Client: The target is a water stress and hypersensitive response domain-containing protein from Pseudomonadota.

Target sequence: MTRAILTTLLLCLLAGCATLNPNYEEPTVALTSFRALPSESMAPSFEVGLRIINPNPEALSLEGIVYTISLEGREVVKGVGKDFPVIEGYSQEDVLLTASVQLLSGLRLIGDLARAENPSLRYEFKAKLDLSGLYPSIRIIEEGDFNLSGSPR

Starting minibinder: SSYLAHRLVDLLILSSFAAFILGEEVEVEINDENYHSDEEMEKAVEKWFKKLFRLLKKVEKKMDQ

Consultant: All the structures and binding effects discussed here are computed predictions, not measurements.

Client: What does the binder mutation H6R do?

Consultant: Predicted affinity decreases sharply. H6, in the binder's first helix, lies against target Y123 and F125 and hydrogen-bonds to E142. The arginine variant has no reliable bound structure, so I can only infer that a ring suits this aromatic patch better than a long, charged chain.

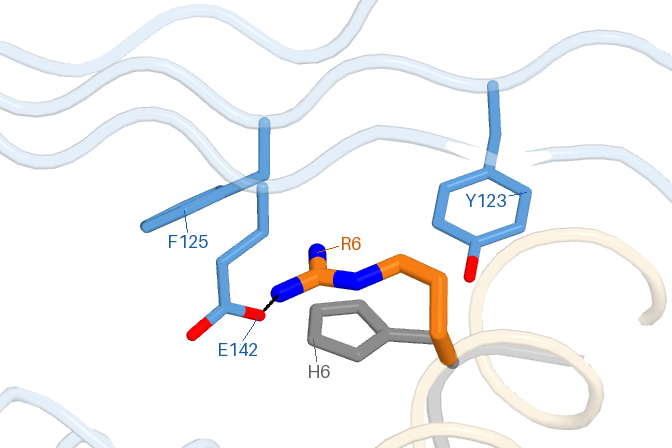
H6R, with the old side chain gray, the new one orange, and target Y123, F125 and E142 blue. Only one of the repeated predictions is pictured each time, with dashes for its possible hydrogen bonds; the description keeps to bonds found in a majority of the models.

Client: What about L11P/I13Q/F20L/V45L?

Consultant: It ranks far worse than the incumbent, our best design so far. Binder L11, I13 and F20 normally meet nonpolar target residues, including F146, F34 and L103 respectively, while V45 is peripheral. The variant's placement is uncertain, but proline could disrupt the first helix, and glutamine brings polarity to a greasy site.

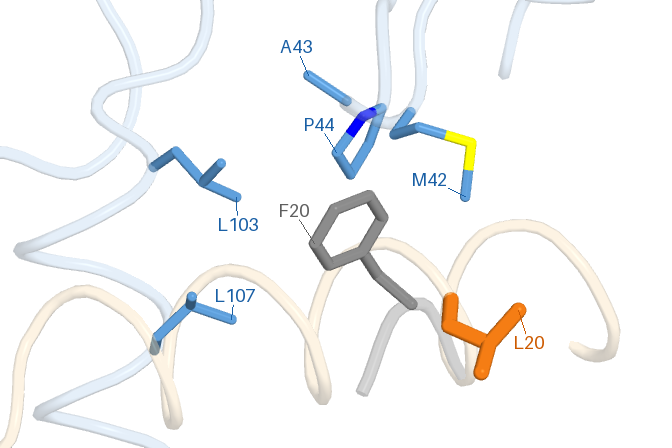
F20L, overlaid on the earlier pose, near target M42, P44 and L103.

Client: And L11M/I13V/E29M/V59L?

Consultant: A large predicted loss, with no dependable binding arrangement. Besides changing binder L11 and I13, it alters E29, a strand residue against target R35, and V59, a second-helix residue against target I110 and A114. Most of these mutations are conservative, and none stands out as the cause.

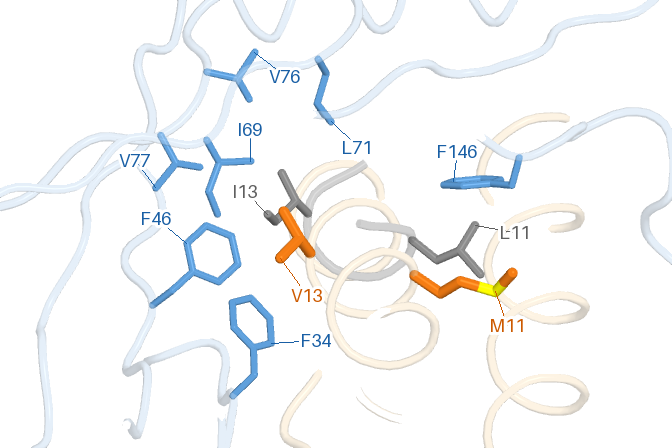
I13V and L11M near target F34, I69 and F146.

Client: How does F17Y/D32N/L52A/L56Y fare?

Consultant: The modelled interaction gets much weaker. Binder F17 nestles among target V76, V101, L103, G106 and I110, and binder L56 meets target I110, L113 and A114. The other two positions make little contact. Tyrosine hydroxyls may be unwelcome on this nonpolar surface, though the new contacts are too uncertain to tell.

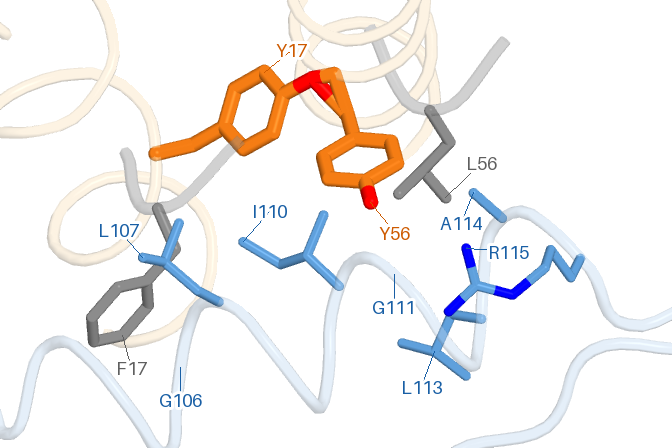
F17Y and L56Y beside target G106, I110, L113 and A114.

Client: What happens with F20H alone?

Consultant: It is expected to reduce affinity. Histidine stays against target M42, A43 and P44, adding a hydrogen bond to the M42 backbone, but loses phenylalanine's contact with target L103. Nonpolar packing seems worth more here than the new bond.

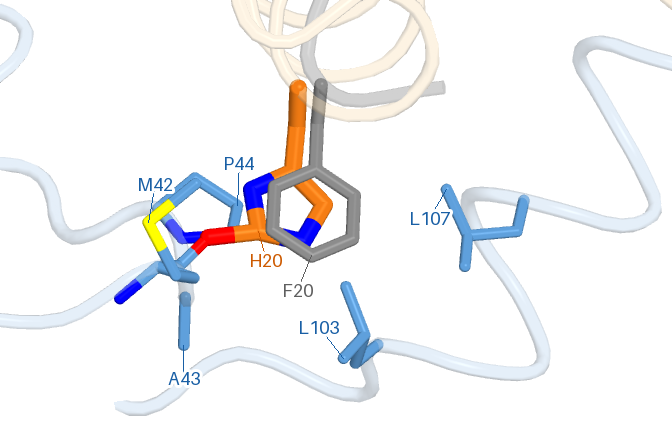
F20H among target M42, A43, P44 and L103.

Client: And E60W?

Consultant: This ranks far worse, with no convincing bound structure. Binder E60, in the second helix, only grazes target A114, so its contacts do not explain the result.

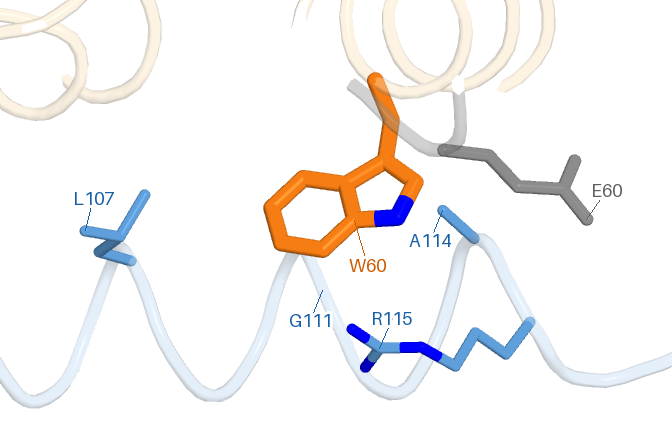
E60W near target G111, A114 and R115.

Client: What does R7Q/I13M give?

Consultant: A large predicted loss. In the first helix, R7 rests on target F146 and P152, and I13 on target F34, I69 and V77. The variant cannot be placed reliably, and either mutation could be responsible.

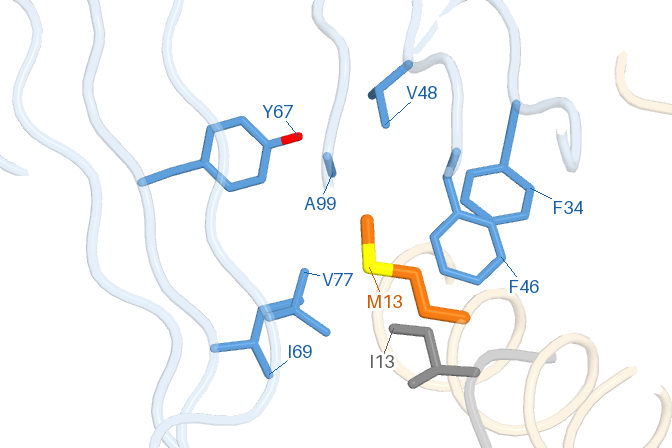
I13M facing target F34, I69 and V77.

Client: How about Y3I/L12M/E29M/V59W?

Consultant: Predicted affinity decreases greatly, and the new interface is unclear. Binder Y3 touches target Y123 and hydrogen-bonds to the D145 backbone, while binder L12 meets target F34. Removing tyrosine or crowding the target helix with W59 might hurt, but this round isolates neither.

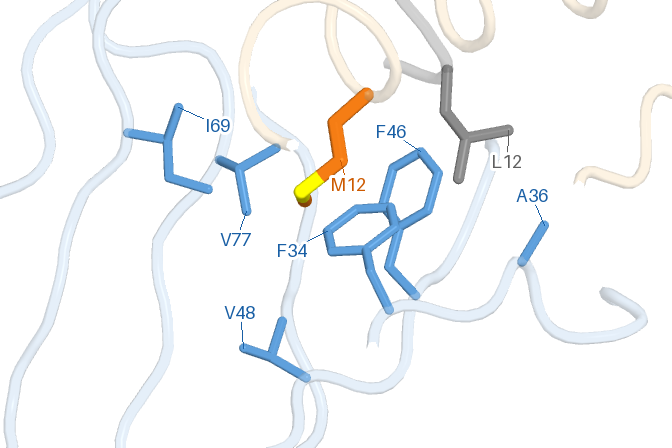
L12M, superimposed on the earlier pose, near target F34, A36 and F46.

Client: What about L56I?

Consultant: The modelled interaction gets weaker. Isoleucine keeps target L113 and A114 but no longer reaches I110, and binder V59 loses target A114. Branching closer to the backbone apparently fits this helical surface less well.

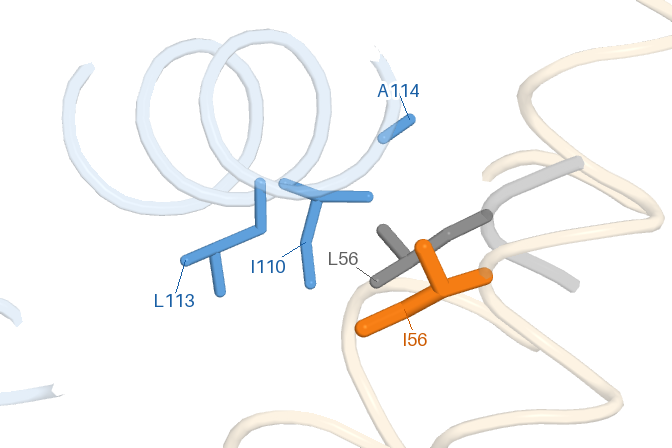
L56I opposite target I110, L113 and A114.

Client: And D10R/S16E/E60R/M63Y?

Consultant: It ranks worse. Binder E16 adds target A36 and R60 settles against target A114, but position 10 loses target L121, position 63 loses target R115, and binder Y3 leaves target Y123. Arginine also keeps a charge among target L71, Y123 and F146, which may be costly.

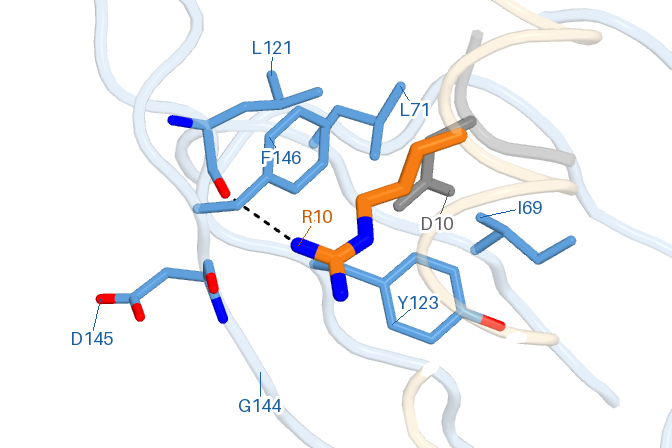
D10R near target L71, L121, Y123 and F146.

Client: How does D10R/F20D/I21Y/M63Q do?

Consultant: It is expected to reduce affinity severely, and no trustworthy complex emerges. Binder F20 and I21 normally cover target L103, L107 and I110. An aspartate there is a plausible liability, consistent with F20H, though the other mutations may contribute.

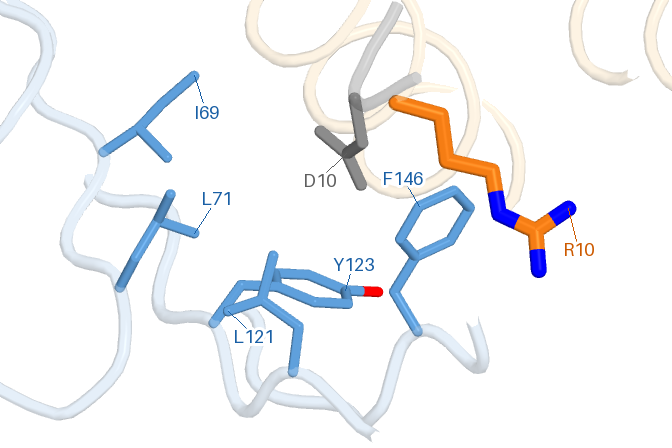
D10R with target I69, L71, Y123 and F146.

Client: What comes of F49R/E60K?

Consultant: A large predicted gain, making this the incumbent. In the second helix, R49 retains target L148 and G150 while giving up S149, and K60 sits more fully against target A114. Binder L52 picks up target L148, although Y3 loses target Y123. Long basic side chains may pack through their stems while leaving their charges in water, but neither mutation earns the credit alone.

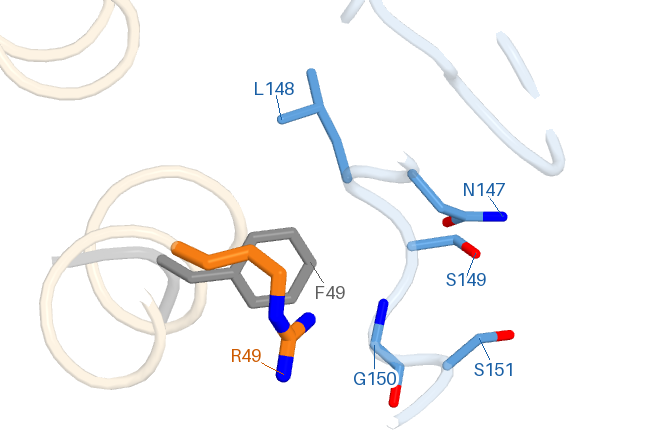
F49R beside target L148, S149 and G150.

Client: From there, what does R7K/E25I/R49G/L56A do?

Consultant: It ranks far worse and has no reliable placement. Binder E25, in a loop, lacks a steady partner, but R7 meets target F146, R49 target L148, and L56 the target helix around L113. Truncating R49 and L56 probably removes useful packing, and glycine may loosen the second helix.

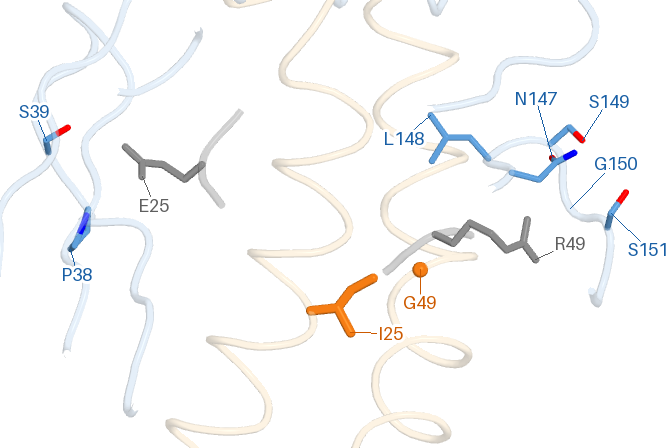
R49G and E25I, overlaid on the earlier pose, with target P38, S39, L148 and G150.

Client: And D32G?

Consultant: Predicted affinity is about the same, so the incumbent stays. This binder loop position keeps its backbone hydrogen bond to target T32 but loses a salt bridge to target R51. Binder E33 takes over that bridge, perhaps compensating.

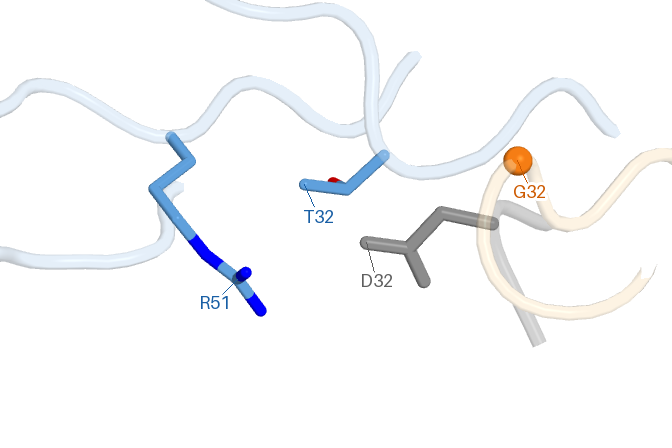
D32G next to target T32 and R51.

Client: What about H6Y/V9E/L11F/V26S?

Consultant: Predicted affinity decreases. Binder Y6 keeps histidine's neighbours but loses its hydrogen bond to target E142, F11 adds target L148, and S26 brushes target A36. Binder E9 hydrogen-bonds to target Y67, yet puts a charge among target L31, F34 and I69, which may outweigh the added contacts.

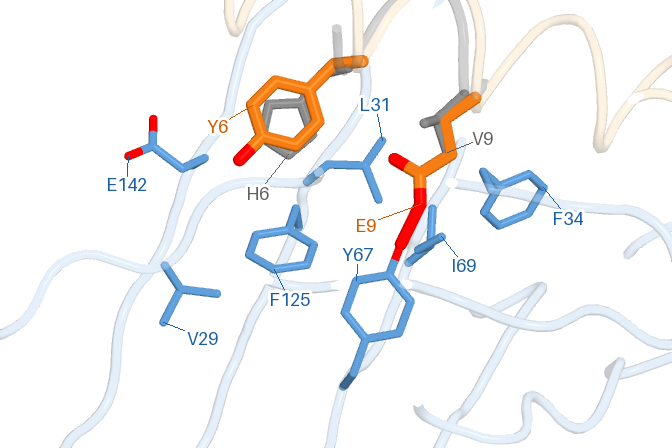
H6Y and V9E with target L31, F34, Y67, F125 and E142.

Client: How does I30Y fare?

Consultant: It is expected to enhance affinity and becomes the incumbent. This binder strand position still pairs with the backbone of target F34, but its packing now extends across target L31, T32 and S33. The broader ring probably covers that strand better. Binder V9 and D10 also gain target F125, while H6 loses its hydrogen bond to target E142, suggesting that bond is dispensable.

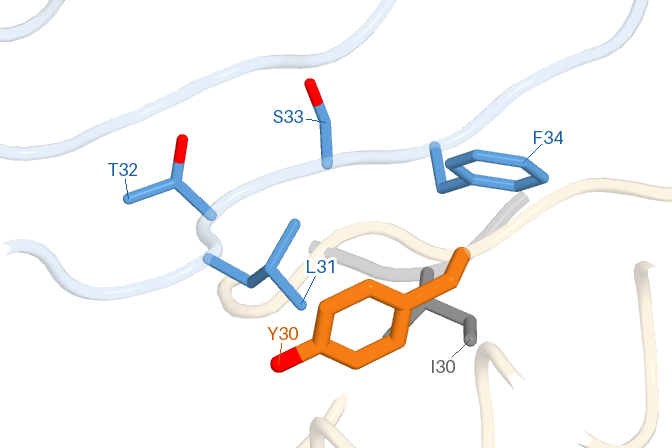
I30Y along target L31, T32, S33 and F34.

Client: And D10A/S16Y/D32A/F53M?

Consultant: The modelled interaction gets stronger, and all four mutations carry forward. Binder A10 only skims target L71, L121 and F125, so removing aspartate's charge from this nonpolar patch may matter more than filling it. Binder Y16 lies against target F46, which serine hardly reached. Binder A32 keeps the backbone bond to target T32 without the R51 salt bridge, and M53 holds target P119 while trading S149 for L148. Their contributions cannot be separated.

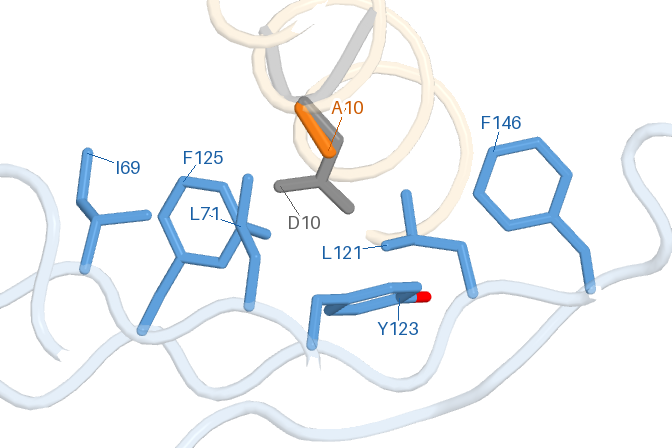
D10A near target L71, L121, F125 and F146.

Client: What does F17L/K60W give?

Consultant: It ranks about the same, leaving the incumbent in place. Binder L17 keeps only target G106 and I110 from phenylalanine's broad pocket, while W60 adds target R115 alongside A114. The effects might cancel. Tryptophan is tolerated here, unlike in E60W, and the contacts do not explain why.

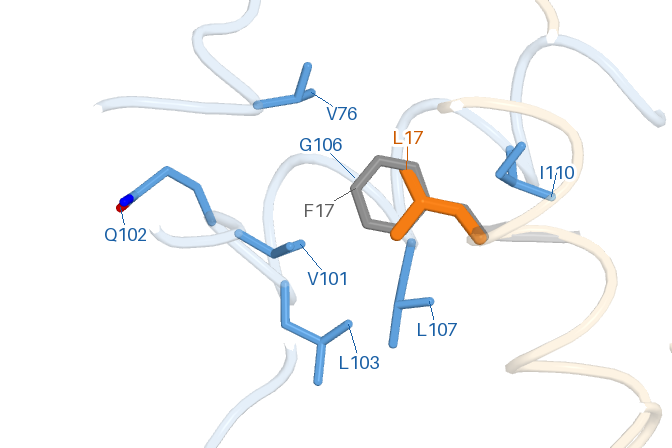
F17L amid target V76, V101, L103, G106 and I110.

Client: Which design is best overall?

Consultant: The one carrying D10A/S16Y/I30Y/D32A/F49R/F53M/E60K, which ranks far better than the start and has a confidently predicted interface.

Its sequence: SSYLAHRLVALLILSYFAAFILGEEVEVEYNAENYHSDEEMEKAVEKWRKKLMRLLKKVKKKMDQ

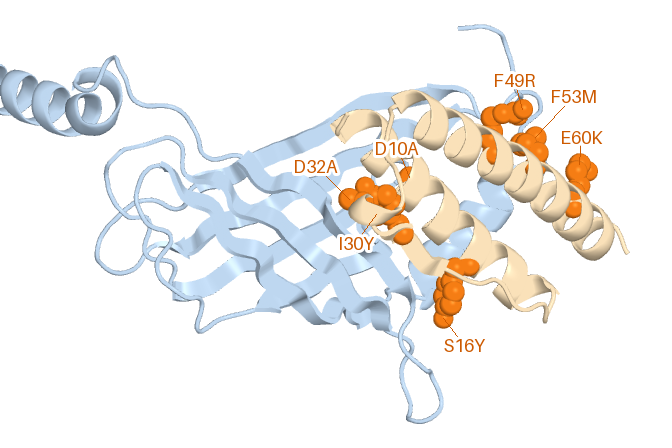
The final complex, with the target pale blue, the binder pale orange and side chains that differ from the start as orange spheres.

Client: So what does this target want from a binder?

Consultant: The predictions favor a largely nonpolar first helix, with V9, L11, I13, L14, F17, F20 and I21 covering the target around F34, L71, L103, I110 and F146. They favor H6 over arginine by the target's aromatic rings, and a strand that pairs with target F34 and A36 and carries a broad side chain, Y30.

In the second helix, L56 suits target I110, L113 and A114. Basic R49 and K60 are favored as a pair, and A10, Y16, A32 and M53 as a set.

The predictions argue against histidine at binder position 20 and isoleucine at 56. More tentatively, since these mutations come in combinations, they discourage charges at 9, 10 and 20, replacing I13, and proline or glycine within the helices.